# Side-chain replacements in a nanobody against a cofactor biosynthesis protein

The starting design is a nanobody whose three CDR loops and neighbouring framework meet a dinitrogenase iron-molybdenum cofactor biosynthesis domain-containing protein from Methanobacteriales. Every structure and binding effect here is computed, not measured.

Target: MFGRYRFGSIEYGNKEYNHDIIVHIDGSVSKREKSLSREKYGTSHILSDREIEKLVNENPDVLVVGCGEVGALKVSDEAKNLVKENGIKLVSLPTPEAIKKFNKLKKEGKKVNALIHVTC

Starting design: QVQLQESGGGLVQAGGSLRLSCAASGRTFSIYAMGWFRQAPGTEREFVAAIGRSSGRTYYADSVKGRFTISIDKAKNTVYLQMNSLKPEDTAVYYCAAFARVEEYEILTYWGQGTQVTVSS

The predicted pose of the binder on its target:
């Protein structure tokens, strides 16, 4: 479950992260691989299909993207198409709202994973 | 669906000040926040500042804290960036951004065309 969020910092489980994270269906946490989007688009502010490919391959019911405090992370059309093609529901929201939605879906028994942008 | 018009860029000496403006038009009711990004040649577009439309809560990049102030005129859907104590490192194209809710679980960012800010030594 996600806990406290503040600009630049996010809690998941009993750990605090000061960088963008991925939360897998099994509850494990890894660091966002920003280079995969930077290589494709020249920026990590556009989320590529390459970056979310492993999350899609986990076959969640819902992929949650926390787009930053104000939502400055853009989900690319290629990423949206990849999610849609695999029958996965995409939720892309400002991070404070995204983590609440994630926790709700998890409590409802849905298979969910997430990519969380923690700054803007 | 949302159009942004920036103004206020230009040439200024180091230590000087500029004020940028950005007016939003179109489907402005969907906007929940506005902000500024900048991009220097050969670099990634970087966050500068943002403000929540309803909350008035502000966010700043560390490199501009204490020097730049973001504000919003909610009635005019216009965001301002007051830039004080400008440095040559602040030289960039400054882009206005509007963050909008377009579906229940979908947000979108609208961008202006950018305005050049040049800070000379």
């Amino acid at each position: 479950m996600f806990g406290r969020y503040r600009f630049g910092s996010i809690e998941y489980g009993n750990k605090e992260y000061n960088h963008d994270i991925i939360v897998h269906i099994d509850g494990s946490v890894s660091k966002r691989e920003k280079s995969l989007s930077r290589e494709k688009y020249g920026t990590s502010h556009i989320l590529s299909d390459r970056e979310i490919e492993k999350l899609v391959n986990e076959n969640p019911d819902v992929l949650v993207v926390g787009c930053g405090e104000v939502g400055a992370l853009k989900v690319s059309d290629e990423a949206k198409n990849l999610v849609k093609e695999n029958g996965i529901k995409l939720v892309s929201l400002p991070t404070p709202e995204a983590i609440k939605k994630f926790n709700k879906l998890k409590k409802e028994g849905k298979k969910v994973n997430a990519l969380i942008h923690v700054t803007c | 669906q949302v159009q942004l018009q920036e103004s206020g860029g230009g040439l200024v000496q180091a230590g000087g000040s500029l004020r940028l403006s950005c007016a939003a038009s179109g489907r402005t009711f969907s906007i929940y926040a506005m902000g500024w990004f900048r991009q220097a040649p050969g670099t990634e577009r970087e966050f500068v500042a943002a403000i929540g439309r309803s909350s008035g809560r502000t966010y700043y990049a560390d490199s501009v804290k204490g020097r730049f102030t973001i504000s919003i005129d909610k009635a005019k859907n216009t965001v301002y960036l007051q830039m004080n104590s400008l440095k040559p490192e602040d030289t960039a194209v400054y882009y206005c951004a509007a963050f909008a809710r377009v579906e229940e679980y979908e947000i979108l960012t609208y961008w202006g065309q950018g305005t050049q800010v040049t800070v000379s030594s």

Numbering is sequential along each chain, not by an antibody scheme. All three CDRs gather around the target loop containing Val70, Gly71 and Ala72. CDR3 also runs along the target strand from Lys89 to Leu93, while the framework reaches target Phe7, Arg38 and Cys120.

Each step changes the binder and is compared with the reference, the best design so far.

## Step 1: p.Tyr32Ile

Q: Tyr32 in CDR1 hydrogen-bonds to the backbone of target Val70 and rests against Val70 and Pro94. Would isoleucine be preferred here?

A: No, the reference is predicted to bind far better. The variant cannot be placed reliably, perhaps because isoleucine lacks both the ring and the hydroxyl.

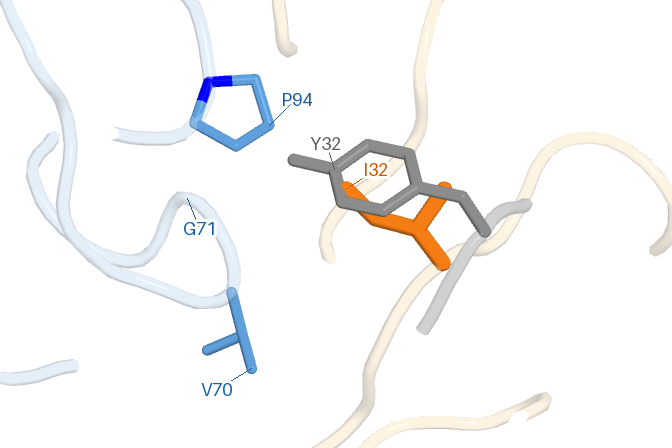
p.Tyr32Ile near target Val70, Gly71 and Pro94, with the old side chain gray, the new one orange and target residues blue. Dashes in these pictures mark polar contacts in a single prediction; only those that persist from model to model count as bonds in the text.

## Step 2: p.Ala50Leu

Q: Ala50 in CDR2 touches target Val70. Which direction does binding move with leucine?

A: Downward, by prediction. No dependable pose emerges; leucine may be too bulky for this spot.

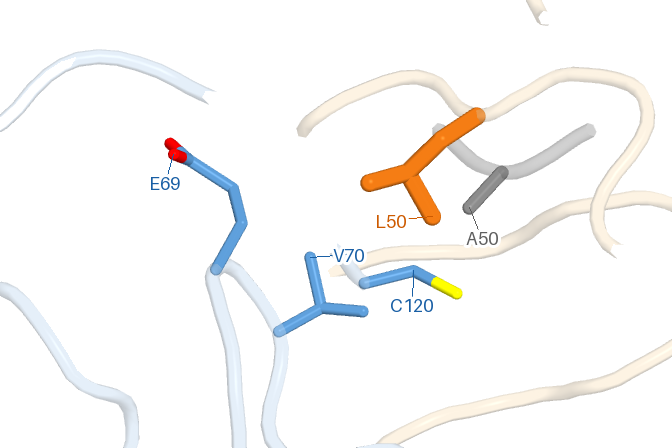
p.Ala50Leu near target Glu69, Val70 and Cys120.

## Step 3: p.Tyr105Asp

Q: Tyr105 in CDR3 lies against target Lys89, Val91, Leu93 and Lys101, hydrogen-bonding to Lys101 and, through its backbone, to Ser92. Could aspartate weaken the interaction?

A: Unlikely; it is predicted to strengthen it. Asp105 forms salt bridges with both lysines while keeping the Val91 contact and backbone pairing with Ser92. A negative charge probably suits this positive patch better than a ring. This variant becomes the reference.

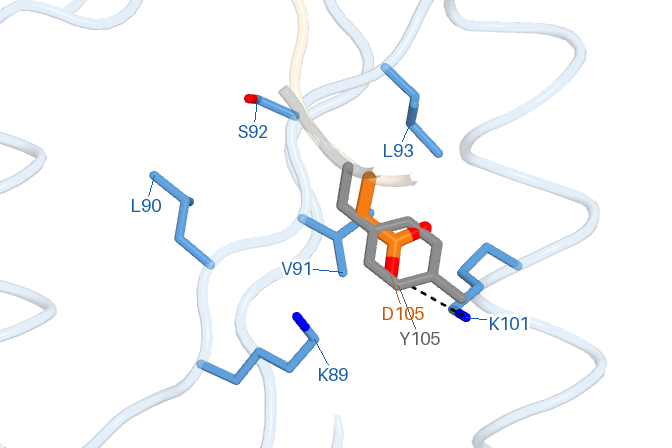
p.Tyr105Asp beside target Lys89 through Leu93 and Lys101.

## Step 4: p.Glu106Asp

Q: Glu106 in CDR3 forms a salt bridge with target Lys80. Would aspartate leave binding any different?

A: Yes, it is predicted to be much weaker. Asp106 only grazes Lys80. The charge is unchanged, but a side chain one carbon shorter apparently cannot make the bridge.

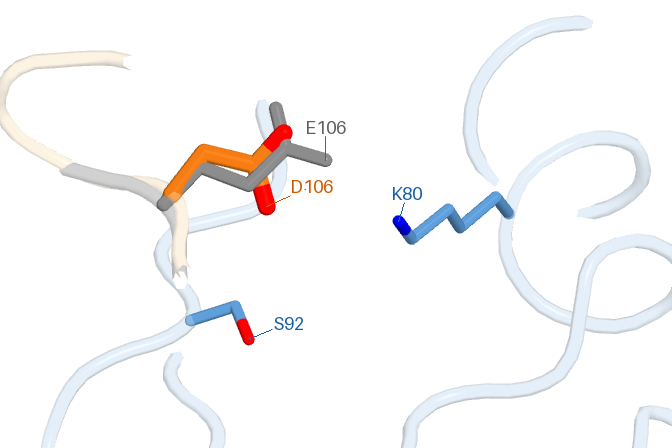
p.Glu106Asp near target Lys80 and Ser92.

## Step 5: p.Asp105Ser and p.Ile107Asp

Q: Asp105 bridges the two target lysines. Ile107, also in CDR3, nestles among target Cys67, Gly71, Leu93 and Pro94 and pairs backbones with Ser92. Is a variant with Ser105 and Asp107 the better binder?

A: No, it is predicted far worse, with an uncertain pose. Removing charge near the lysines and adding it to a nonpolar pocket could both hurt; their effects cannot be separated.

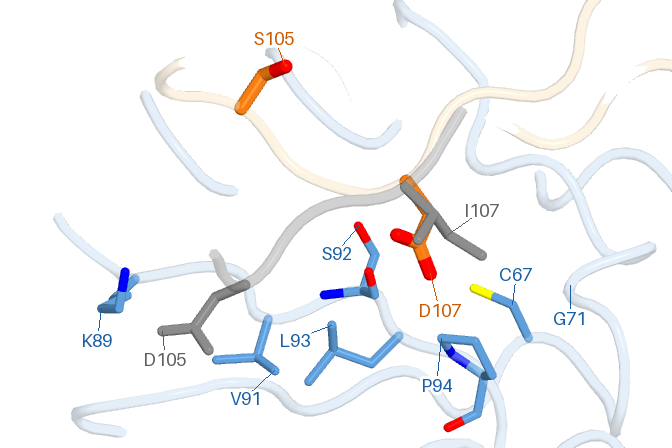
p.Asp105Ser and p.Ile107Asp, laid onto the earlier design's pose, near target Cys67, Gly71, Lys89, Ser92, Leu93 and Pro94.

## Step 6: p.Tyr32Ile and p.Glu104Phe

Q: Tyr32 holds target Val70 and Pro94, while Glu104 in CDR3 just brushes Leu93. Would Ile32 with Phe104 be preferred?

A: No, predictions strongly favor the reference. The variant has no reliable placement, echoing Ile32 alone, so little can be said about Phe104.

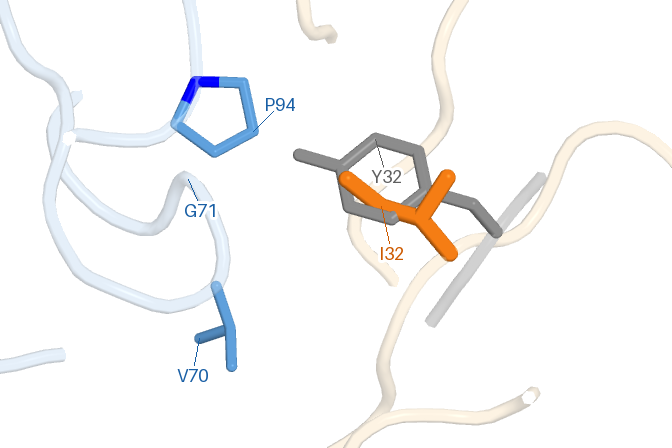
p.Tyr32Ile near target Val70, Gly71 and Pro94.

## Step 7: p.Ile107Met

Q: Ile107 occupies the target pocket of Cys67, Gly71, Leu93 and Pro94. Which way does methionine move binding?

A: Predicted binding moves downward. Met107 keeps Leu93, Pro94 and the Ser92 pairing but loses Cys67 and Gly71, and binder Tyr32 loses its hydrogen bond. An unbranched chain seems to fit less snugly.

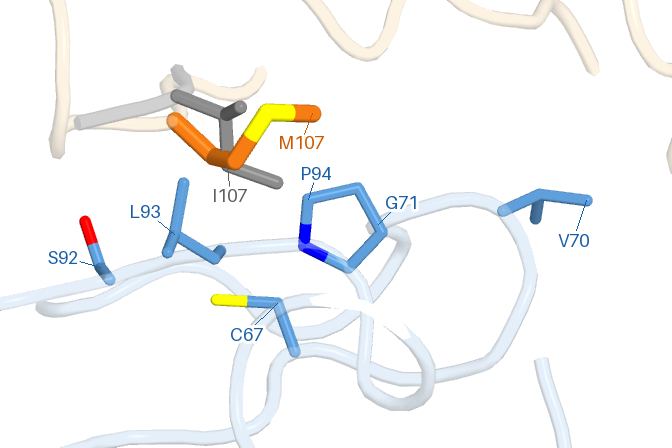
p.Ile107Met among target Cys67, Gly71, Ser92, Leu93 and Pro94.

## Step 8: p.Glu104Met

Q: Glu104 makes only glancing contact with target Leu93. Could methionine weaken the interaction?

A: Unlikely; it is expected to stay similar. Met104 is equally peripheral, which may explain why the charge matters little. The reference keeps Glu104.

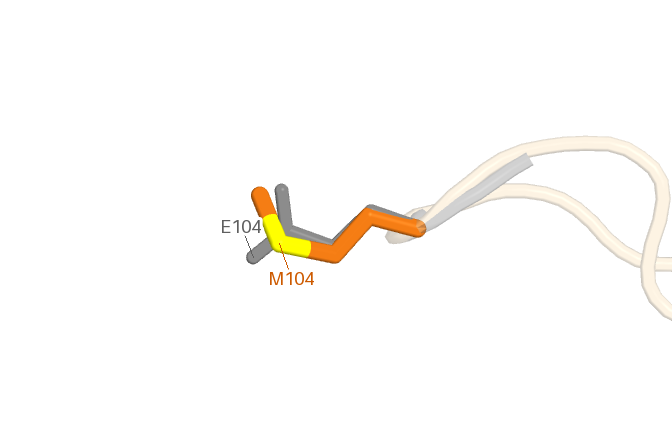
p.Glu104Met, with no target residue close enough to draw.

## Step 9: p.Tyr32Phe

Q: Tyr32 touches target Val70 and Pro94 and hydrogen-bonds to the Val70 backbone. Would phenylalanine change binding?

A: Yes, the variant is predicted to bind more weakly. Phe32 retains only Pro94. Since just the hydroxyl is removed, its hydrogen bond probably contributes.

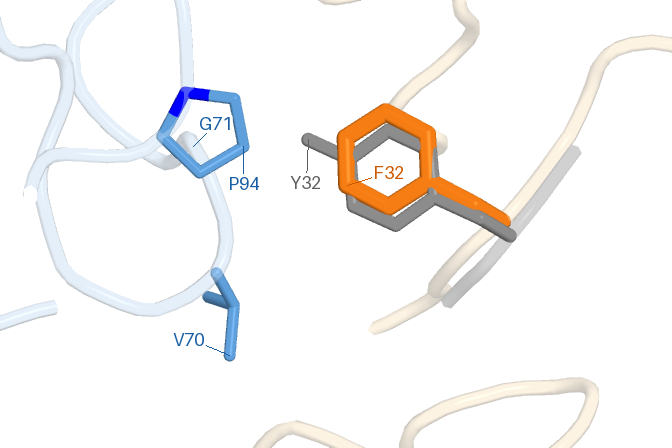
p.Tyr32Phe near target Val70, Gly71 and Pro94.

## Step 10: p.Ile107Thr

Q: Ile107 sits against target Cys67, Gly71, Leu93 and Pro94. Does threonine make the better binder?

A: No, it is predicted much worse, and its placement is doubtful. Threonine keeps the branching but is smaller and polar, likely a poor match for this pocket.

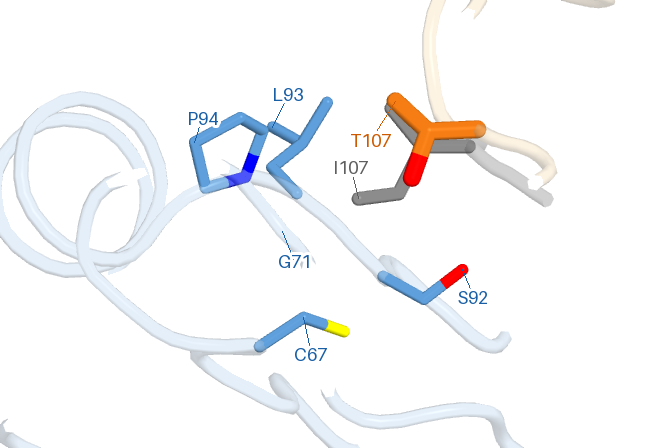
p.Ile107Thr among target Cys67, Gly71, Ser92, Leu93 and Pro94.

## Step 11: p.Ile107His and p.Thr109Tyr

Q: Ile107 fills its pocket, while Thr109 in CDR3 hydrogen-bonds to the backbone of target Gly71 and meets Lys74 through side-chain contact and a backbone hydrogen bond. Would His107 with Tyr109 be preferred?

A: No, the reference is predicted to bind far better. The variant finds no convincing pose. Either ring might crowd the interface.

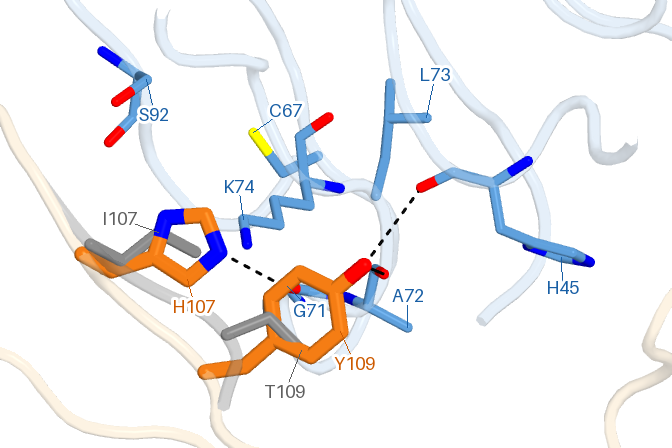
p.Ile107His and p.Thr109Tyr near target His45, Cys67, Gly71 through Lys74 and Ser92.

## Step 12: p.Gly52Tyr and p.Thr109Asn

Q: Gly52 in CDR2 has no consistent target contact, and Thr109 engages target Gly71 and Lys74. Which direction does binding move with Tyr52 and Asn109?

A: Sharply upward, by prediction. Tyr52 hydrogen-bonds to the backbone of target Glu69 and leans on Val70. Asn109 gives up Lys74 but bonds to the backbones of Gly71 and Ala72. Gripping more of this loop plausibly outweighs a lost salt bridge between binder Arg57 and target Glu69, though neither replacement can be credited alone. Both enter the reference.

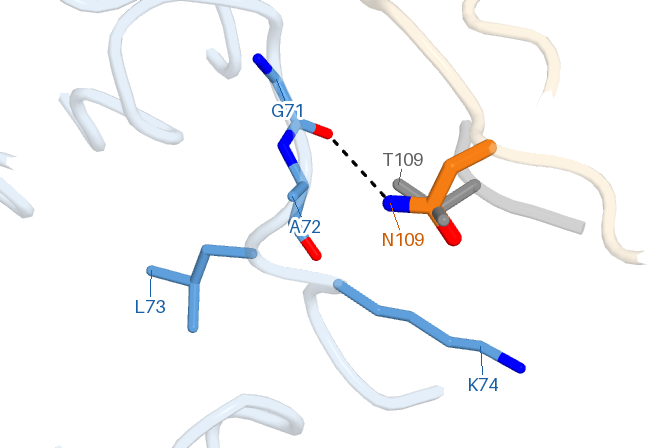
p.Thr109Asn beside target Gly71, Ala72, Leu73 and Lys74.

## Step 13: p.Tyr59Thr and p.Phe99Ile

Q: Tyr59 in CDR2 touches and hydrogen-bonds to target Glu69, and Phe99 in CDR3 covers Val70, Gly71 and Ala72. Could Thr59 with Ile99 weaken the interaction?

A: Yes, weakening is predicted. Thr59 has no lasting contact and Ile99 reaches only Gly71. Either smaller side chain, or both, could be responsible.

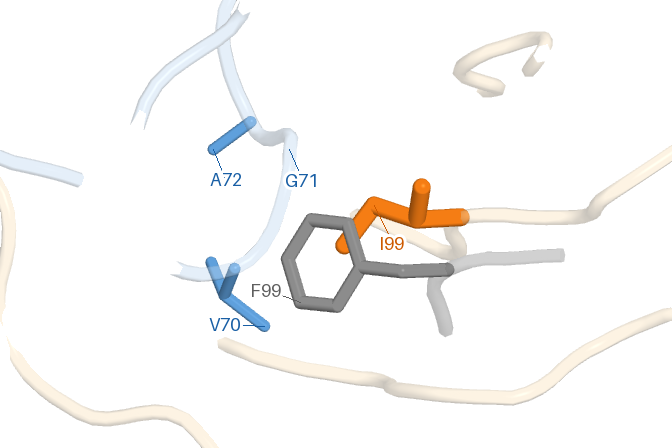
p.Phe99Ile near target Val70, Gly71 and Ala72.

## Step 14: p.Phe29Ser

Q: Phe29 in CDR1 has no regular contact with the target. Would serine alter binding?

A: No, predicted binding is essentially unchanged, presumably because Ser29 also stays off the interface. The reference keeps Phe29.

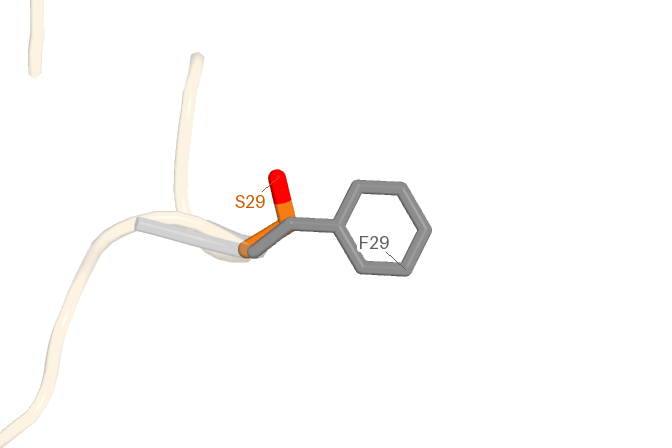
p.Phe29Ser, with no target residue close enough to draw.

## Step 15: p.Ala100Gly

Q: Ala100 in CDR3 makes no persistent target contact. Is the glycine variant the better binder?

A: No, it is predicted worse. Gly100 also stays clear of the target, so contacts do not explain this; glycine may loosen the loop.

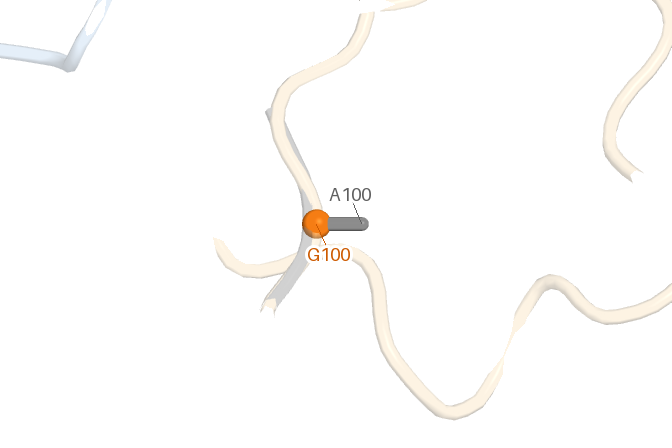
p.Ala100Gly, with no target residue close enough to draw.

## Step 16: p.Tyr32Ser and p.Asp105Arg

Q: Tyr32 engages target Val70 and Pro94, and Asp105 bridges Lys89 and Lys101. Would Ser32 with Arg105 be preferred?

A: No, the reference is predicted to bind much better. Ser32 falls out of contact. Arg105 keeps Val91 and the Ser92 pairing but loses both salt bridges, bringing positive charge near the lysines. Both replacements may contribute.

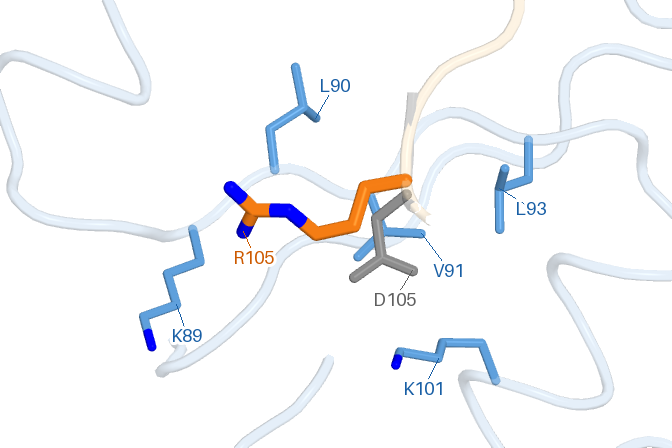
p.Asp105Arg near target Lys89, Leu90, Val91, Leu93 and Lys101.

## Step 17: p.Asn109Leu

Q: Asn109 hydrogen-bonds to the backbones of target Gly71 and Ala72. Which way does leucine move binding?

A: Steeply downward, in the prediction. Leu109 touches Ala72 and Lys74 but makes neither bond. The residues are similar in size, suggesting that the polar amide matters.

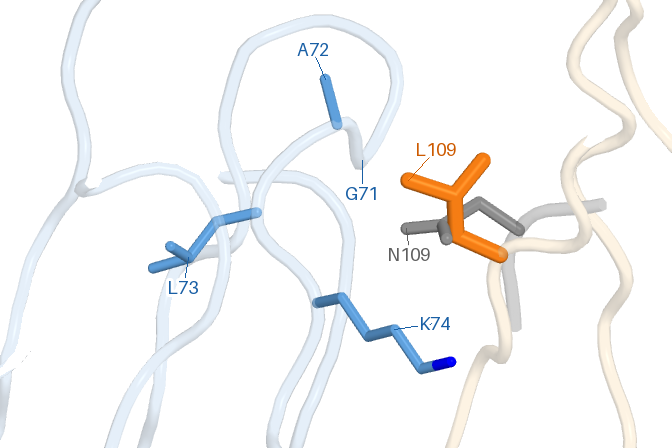
p.Asn109Leu beside target Gly71, Ala72, Leu73 and Lys74.

## The final design

The best design comes from step 12 and carries p.Gly52Tyr, p.Tyr105Asp and p.Thr109Asn. It is predicted to bind far better than the start, with a confidently modelled interface.

Final design: QVQLQESGGGLVQAGGSLRLSCAASGRTFSIYAMGWFRQAPGTEREFVAAIYRSSGRTYYADSVKGRFTISIDKAKNTVYLQMNSLKPEDTAVYYCAAFARVEEDEILNYWGQGTQVTVSS

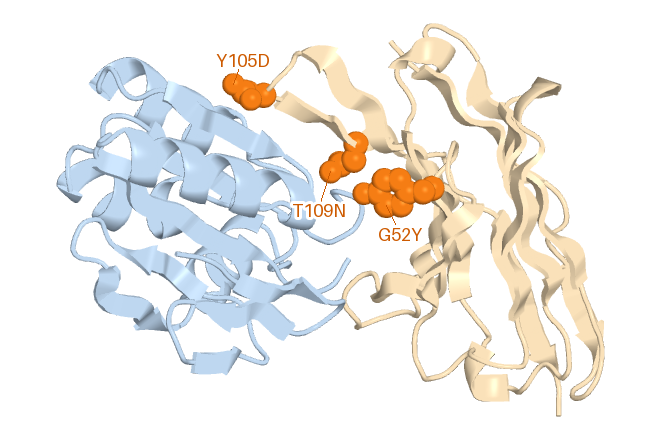
The whole final complex, with the target pale blue, the binder pale orange and side chains that differ from the start as orange spheres.

## What this target wants

Around the target loop from Glu69 to Ala72, the predictions favor close packing combined with hydrogen bonds to the backbone: binder Tyr32, Asn109 and, though never tested alone, Tyr52. They also favor a small residue at 50 and keeping the pair Tyr59 and Phe99.

In CDR3, they favor isoleucine at 107 for the nonpolar pocket, aspartate at 105 for target Lys89 and Lys101, and glutamate at 106 to reach Lys80. Binder positions 29 and 104 look more tolerant.

They argue against losing the hydroxyl at 32, adding bulk at 50, glycine at 100, shortening 106, a polar or unbranched side chain at 107, and leucine in place of the amide at 109.